Engineer: The target is an ABM domain-containing protein from Alphaproteobacteria: MSKSALYIRHKAKPGRRDDVKRVWEKYARDYVSGSAGLLTYYYCCDDNDPDAVVVFQLAADLTSGQDFVRQPWFADYERETAALLAAPSEFLAATPQWVKGPAA

The starting design is a 74-residue minibinder: GPAELAGKVKELKDNIEKMSPNEAMYRLGRIRSELTDAIVHADDPEDVAAYERSIAILLEVQEPFLKRVEALKQ

Here is the predicted structure of the unmutated complex.
């Protein structure tokens, strides 16, 4: 199967972006760091929107990308994040057509 | 609202076997995220109960699909 890219945007309630990041650090950062199936993961603050986080995720395949939602802590992570957001998260799934990287 | 999200779950349930695995996995995740957002922001307990029923149906749709995807994993 081909690699699977996912762009995510979280729009926090005003002033709550750092809280969104702390929830991700509490539940997800160690998992992401240890995951073999997540090849690339950028957790970013949007420089043009002080309430927004943008994430880029590259998974080895679709199944590897979905292992994240199967973790026993995922439901708590999703609920705590949603409580801090002004709107449901945006997701853009994409299939990479060309990739540049240090190990490419 | 509750009726709109229940409709999305029913549409996914009715069509998931016809979808590519990538589209199905994306739609499952997206609808779950929308239901979770609706629950945490809802004021009406009847709406919360309706969203929770929709999540239960979504999980019933998701489980056999994920088993098929796991069987294809290398």
């Amino acid at each position: 199967m081909s690699k699977s890219a996912l762009y995510i945007r979280h729009k926090a309630k005003p002033g709550r972006r750092d809280d969104v990041k702390r929830v991700w650090e509490k539940y997800a950062r160690d998992y992401v760091s240890g995951s073999a199936g997540l090849l690339t993961y950028y957790y970013c603050c949007d420089d043009n929107d002080p309430d927004a986080v943008v994430v880029f995720q590259l998974a080895a395949d679709l199944t590897s990308g979905q292992d994240f939602v199967r973790q026993p802590w995922f439901a708590d992570y999703e609920r705590e994040t949603a409580a801090l957001l002004a709107a449901p998260s945006e997701f853009l799934a994409a299939t990479p057509q060309w990739v540049k990287g240090p190990a490419a | 609202g509750p009726a709109e999200l229940a409709g999305k779950v029913k549409e996914l349930k009715d069509n998931i076997e016809k979808m590519s695995p990538n589209e199905a996995m994306y739609r499952l995740g997206r609808i779950r995220s929308e239901l979770t957002d609706a629950i945490v922001h809802a004021d009406d307990p009847e709406d919360v109960a309706a969203y929770e029923r929709s999540i239960a149906i979504l999980l019933e749709v998701q489980e056999p699909f994920l088993k098929r995807v796991e069987a294809l994993k290398q």

What is the site like?

Analyst: It combines target helices, which carry L62, Q66, F74, E78 and R79, with a loop around A87 and P88 and a strand running from E90 to A94. All the structures and outcomes here are computed rather than measured, so real binding may differ.

Engineer: The first mutant has V to E at position 40 and E to W at position 70. How does it compare with the start?

Analyst: It comes out behind in the prediction. Binder helix 2 gains a charge and helix 3 a bulky ring, but neither design is placed reliably on the target, so contacts cannot explain the drop.

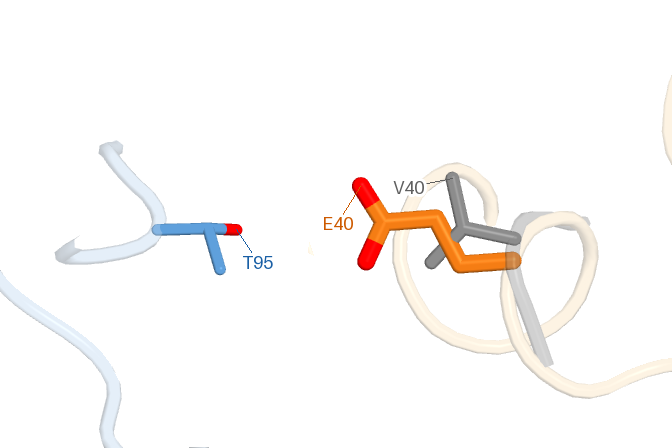
V to E at position 40 near target T95, with the old binder laid onto the new pose, the old side chain gray, the new one orange and target residues blue. Only one of the repeated predictions is pictured each time, with dashes for its possible hydrogen bonds; the text counts only contacts that most of the models share.

Engineer: What about P to F at position 21 with K to T at position 73?

Analyst: Predicted binding is essentially unchanged. With an aromatic ring in helix 2 and a shorter, neutral side chain in helix 3, the binder's placement remains uncertain.

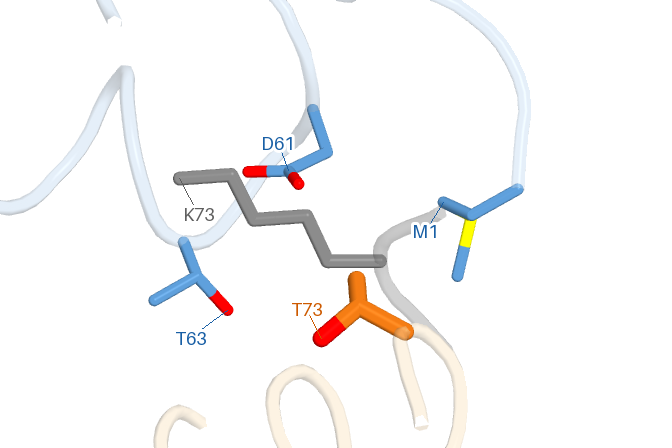
K to T at position 73 near target M1, D61 and T63, with the old binder laid onto the new pose.

Engineer: And Y to K at position 26 with S to Y at position 33?

Analyst: That pair is computed to be unfavorable. Helix 2 loses a ring in one place and gains one in another, with no dependable pose to interpret.

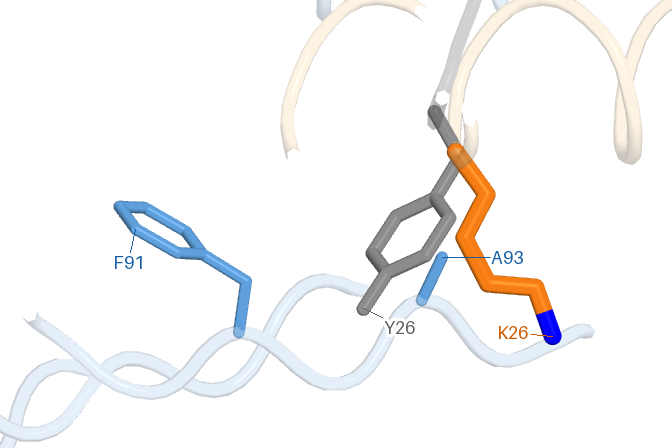
Y to K at position 26, with target F91 and A93.

Engineer: Next is V to D at position 69 with K to Y at position 73.

Analyst: It comes out level in the prediction. These helix 3 substitutions leave the docking unresolved, and the start remains the best design so far.

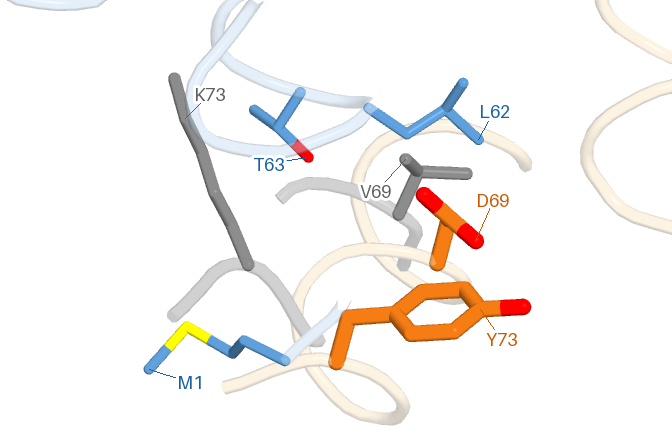
V to D at position 69 and K to Y at position 73 near target M1, L62 and T63, with the old binder laid onto the new pose.

Engineer: What does D to H at position 37 do?

Analyst: It is predicted to boost binding greatly. The binder now takes a well-defined position, with H37 on helix 2 resting against target L85, A87 and P88. That nonpolar loop probably accepts a largely neutral ring more readily than aspartate, whose charge is costly to remove from water. H37 is carried forward.

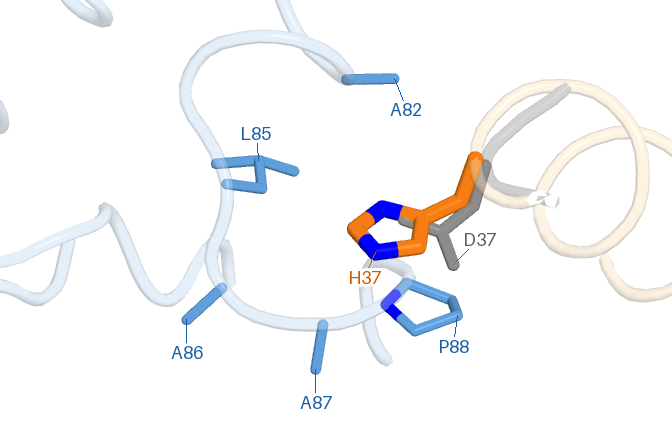
D to H at position 37, with target L85, A87 and P88.

Engineer: From there, what about H to F at position 37 and V to E at position 40?

Analyst: Predicted binding is about the same, so neither is kept. Binder F37 covers the same loop plus target A86, suggesting that either ring fits. Binder E40 lies against target R79, A82 and A83, as valine does. Elsewhere, binder E34 leaves target P88, and binder H41 loses its hydrogen bond to target K13.

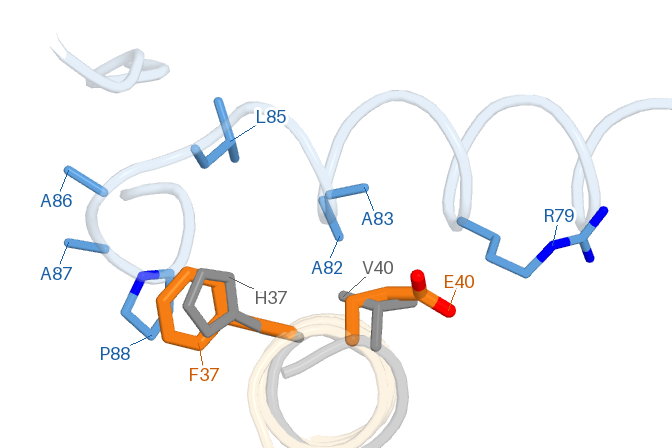
H to F at position 37 and V to E at position 40, with target R79, A82, A83 and L85 to P88.

Engineer: And M to E at position 25 with L to E at position 66?

Analyst: Predicted binding is sharply reduced. Binder E25 keeps target Q66 and forms a salt bridge with R70, but loses L62. On helix 3, binder E66 gives up leucine's contacts with target Q66 and R70. The pose shifts, parting binder R32 from target V69, F74 and E78. Charging two hydrophobic contact positions is the likely cost, though their shares cannot be separated.

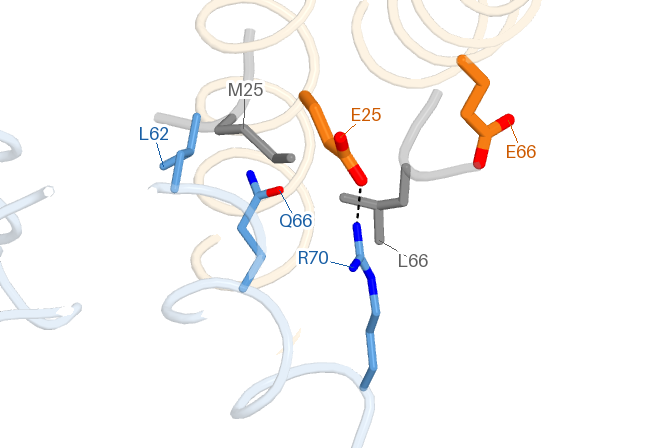
M to E at position 25 and L to E at position 66, with target L62, Q66 and R70.

Engineer: How does S to L at position 33 fare?

Analyst: It is computed to be neutral. Leucine keeps serine's contact with target F91 and reaches E78, while binder R30 gains contacts with target S89 and F91. The added contacts bring no evident advantage, and serine stays.

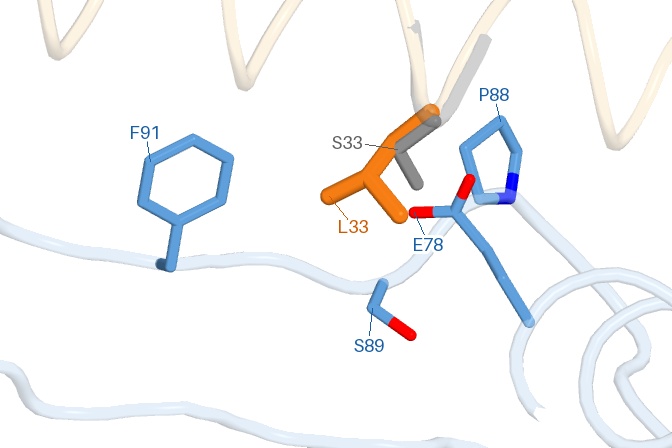
S to L at position 33, with target E78, S89 and F91.

Engineer: What about G to V at position 29?

Analyst: Predicted binding holds steady. Glycine only grazes target F91, whereas valine sits against it, and binder S33 and H37 gain hydrogen bonds to the target backbone. The contacts don't explain why this makes no difference, and valine is not kept.

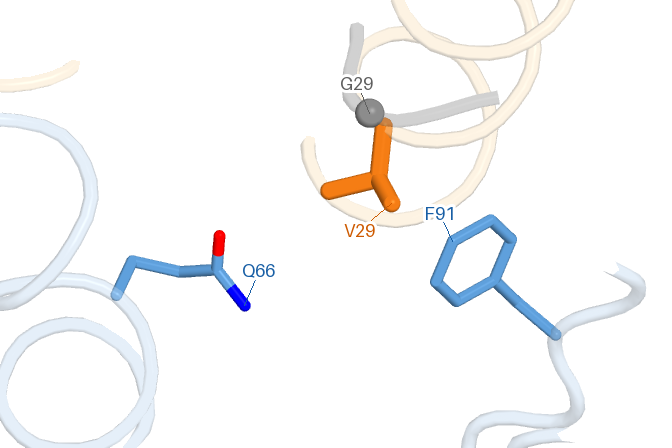
G to V at position 29, with target Q66 and F91.

Engineer: Take E to R at position 63 with L to M at position 66.

Analyst: The prediction puts it level with the best design so far. Binder R63 loses glutamate's marginal contact with target R70, and binder M66 keeps target Q66 but not R70. This part of helix 3 seems to have some latitude.

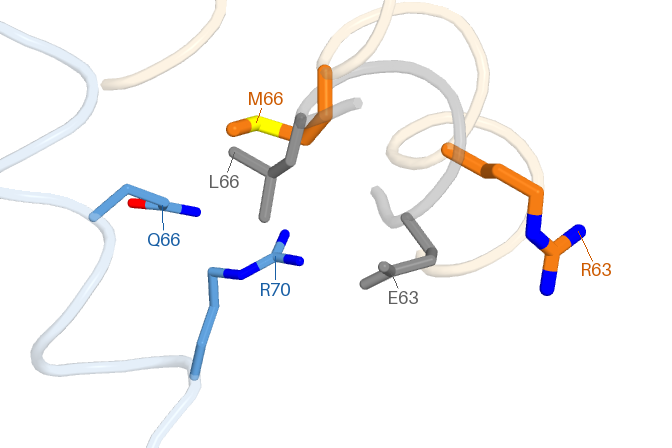
E to R at position 63 and L to M at position 66, with target Q66 and R70.

Engineer: And R to K at position 32 with E to K at position 63?

Analyst: This mutant comes out behind in the prediction. Binder K32 preserves the salt bridge to target E78 but loses arginine's packing against V69, F74 and E78. Binder T36 and V40 also lose contacts, and K63 has no lasting partner. Since position 63 tolerates a positive charge in the previous mutant, the loss of arginine's broad, flat end at 32 is the likelier cause.

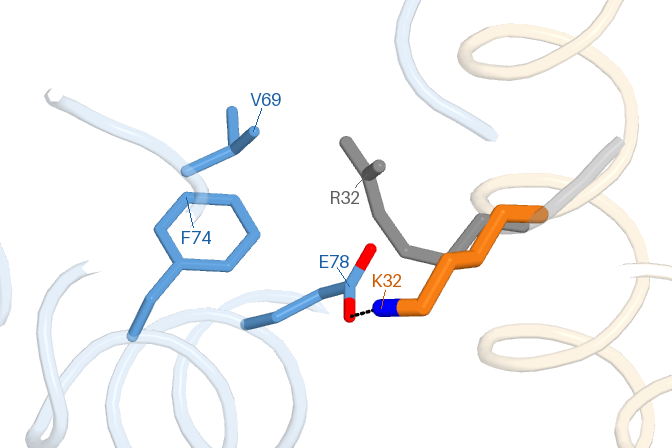
R to K at position 32, with target V69, F74 and E78.

Engineer: What does E to D at position 63 do alone?

Analyst: Predicted binding is unchanged. The shorter acid loses a faint contact with target R70, which apparently matters little. Glutamate stays.

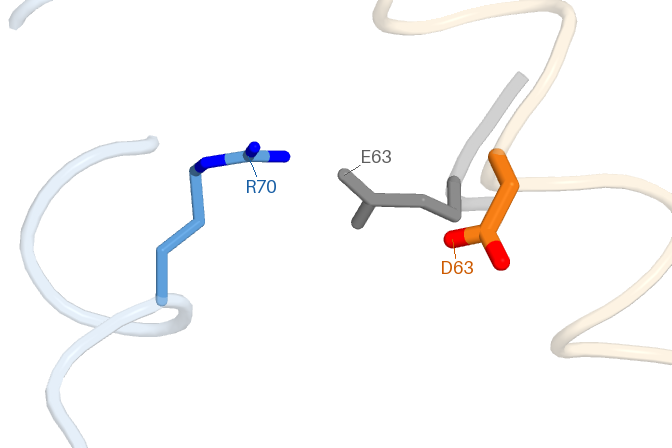
E to D at position 63, with target R70.

Engineer: How about E to Q at position 70 with K to Y at position 73?

Analyst: The pair is computed to be neutral and is not kept. Binder Q70 only brushes the target, much like glutamate. Binder Y73 trades lysine's salt bridge to target D61 and hydrogen bond to T63 for packing against M1, D61, L62 and T63, possibly an even exchange.

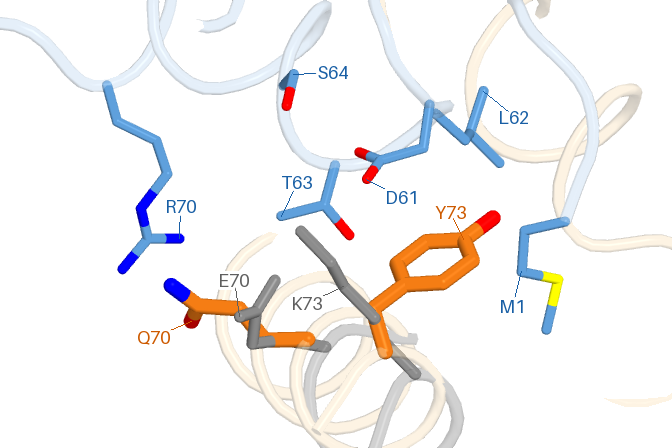
E to Q at position 70 and K to Y at position 73, with target M1, D61, L62, T63 and R70.

Engineer: And P to F at position 21 with V to W at position 40?

Analyst: Together they are predicted to diminish binding severely, and the binder no longer docks reliably. Beforehand, binder P21 skims target L62, while binder V40 fits against target R79, A82 and A83. Tryptophan may be too large for a spot that accepts valine or glutamate, though phenylalanine could contribute.

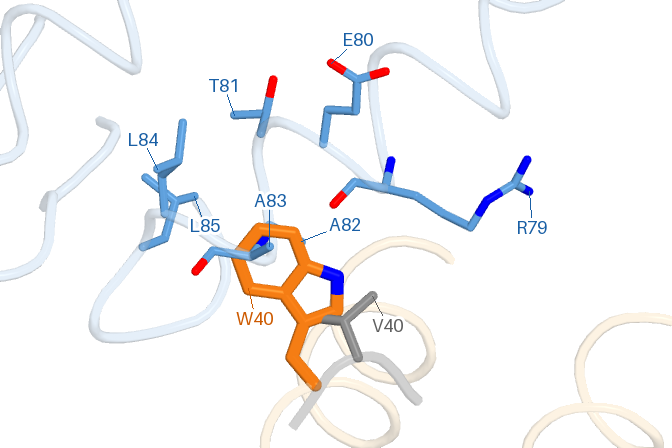
V to W at position 40 near target R79, A82 and A83, with the mutant laid onto the earlier design's pose.

Engineer: Next is Y to T at position 26 with K to E at position 73.

Analyst: Predicted binding is improved, and both are carried forward. Binder T26 hydrogen bonds to the backbone of target A93, where tyrosine uses that of F91. Binder R30 takes over the F91 bond, and binder N22 meets target A93 and A94, so the smaller residue may let helix 2 settle along the strand. Binder E73 hydrogen bonds to target T63 and the backbone of L62 and T63, perhaps offsetting the like charge of nearby D61. Neither substitution can be credited alone.

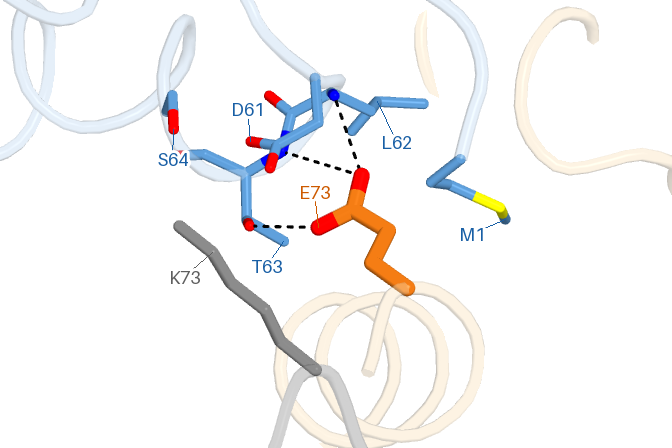
K to E at position 73, with target M1, D61, L62 and T63.

Engineer: What about R to S at position 32 with T to I at position 36?

Analyst: That mutant falls far behind in the prediction, with no trustworthy placement. Serine is too short to replace arginine against target F74 and E78, and isoleucine lacks the hydroxyl with which threonine bonds to E78. Removing both polar partners of that acid plausibly explains the result.

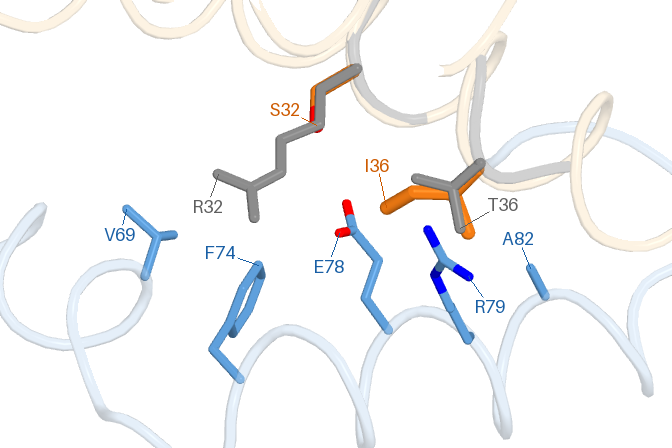
R to S at position 32 and T to I at position 36 near target F74, E78 and R79, with the mutant laid onto the earlier design's pose.

Engineer: And R to N at position 30 with I to L at position 55?

Analyst: It comes out ahead in the prediction and becomes the best design so far. Like arginine, binder N30 touches target F91 and bonds to its backbone, while binder T26 now reaches target L92. Position 55 on helix 3 makes no consistent target contact with either residue. A compact amide may suit the strand, but the contacts explain little of the gain.

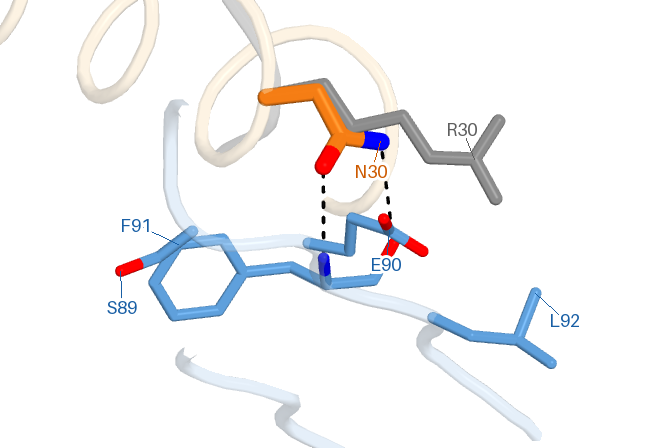
R to N at position 30, with target S89 to L92.

Engineer: How do M to V at position 25 and G to M at position 29 fare?

Analyst: They are computed to be favorable, and both are kept. Binder V25 retains target L62 and Q66 and adds A93. Binder M29 extends to target F68, V69 and F91, a hydrophobic patch that glycine leaves mostly untouched. The pair's added packing probably outweighs a lost hydrogen bond between binder T36 and target E78.

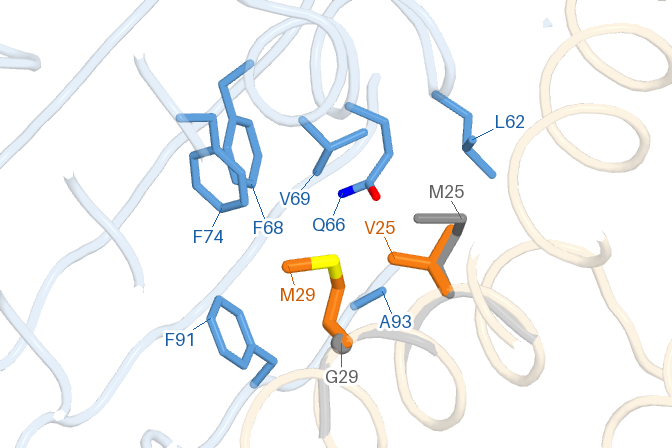
M to V at position 25 and G to M at position 29, with target L62, Q66, F68, V69, F91 and A93.

Engineer: What about M to Y at position 29 with N to R at position 30?

Analyst: Predicted binding is reduced. Binder Y29 keeps target V69 and F91 and adds L6 and a hydrogen bond to Q66, but loses F68. Binder R30 keeps the backbone bond to target F91, while binder T26 leaves target L92. The rigid, more polar tyrosine may fit less well than methionine, or the return of arginine may be responsible.

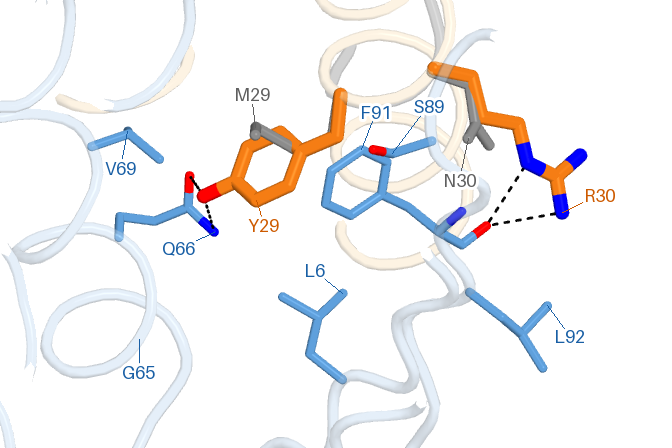
M to Y at position 29 and N to R at position 30, with target L6, Q66, V69, F91 and L92.

Engineer: Which design is best overall?

Analyst: The one carrying V25, T26, M29, N30, H37, L55 and E73, which comes out far ahead of the start in the prediction: GPAELAGKVKELKDNIEKMSPNEAVTRLMNIRSELTHAIVHADDPEDVAAYERSLAILLEVQEPFLKRVEALEQ

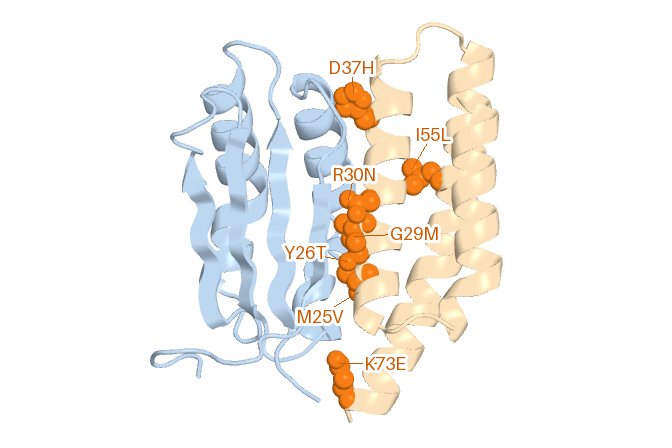
The whole final complex, with the target pale blue, the binder pale orange and side chains that differ from the start as orange spheres.

Engineer: So what does this target want from a binder?

Analyst: The predictions favor an interface carried mainly by binder helix 2. The clearest preference is at position 37, for a ring such as histidine against the target's L85 to P88 loop. Evidence from paired substitutions supports arginine at 32 against target F74 and E78, a hydrophobic residue at 25 beside target L62, and a flexible hydrophobic one at 29 reaching target F68, V69 and F91. It also supports small polar residues at 26 and 30 that bond to the target strand's backbone, and glutamate at 73 on helix 3, bonding to target L62 and T63.

The predictions disfavor aspartate at binder position 37 and acids at 25 and 66 together. With less certainty about the individual cause, they also argue against shortening arginine 32, placing tyrosine at 29 or putting a side chain as bulky as tryptophan at 40.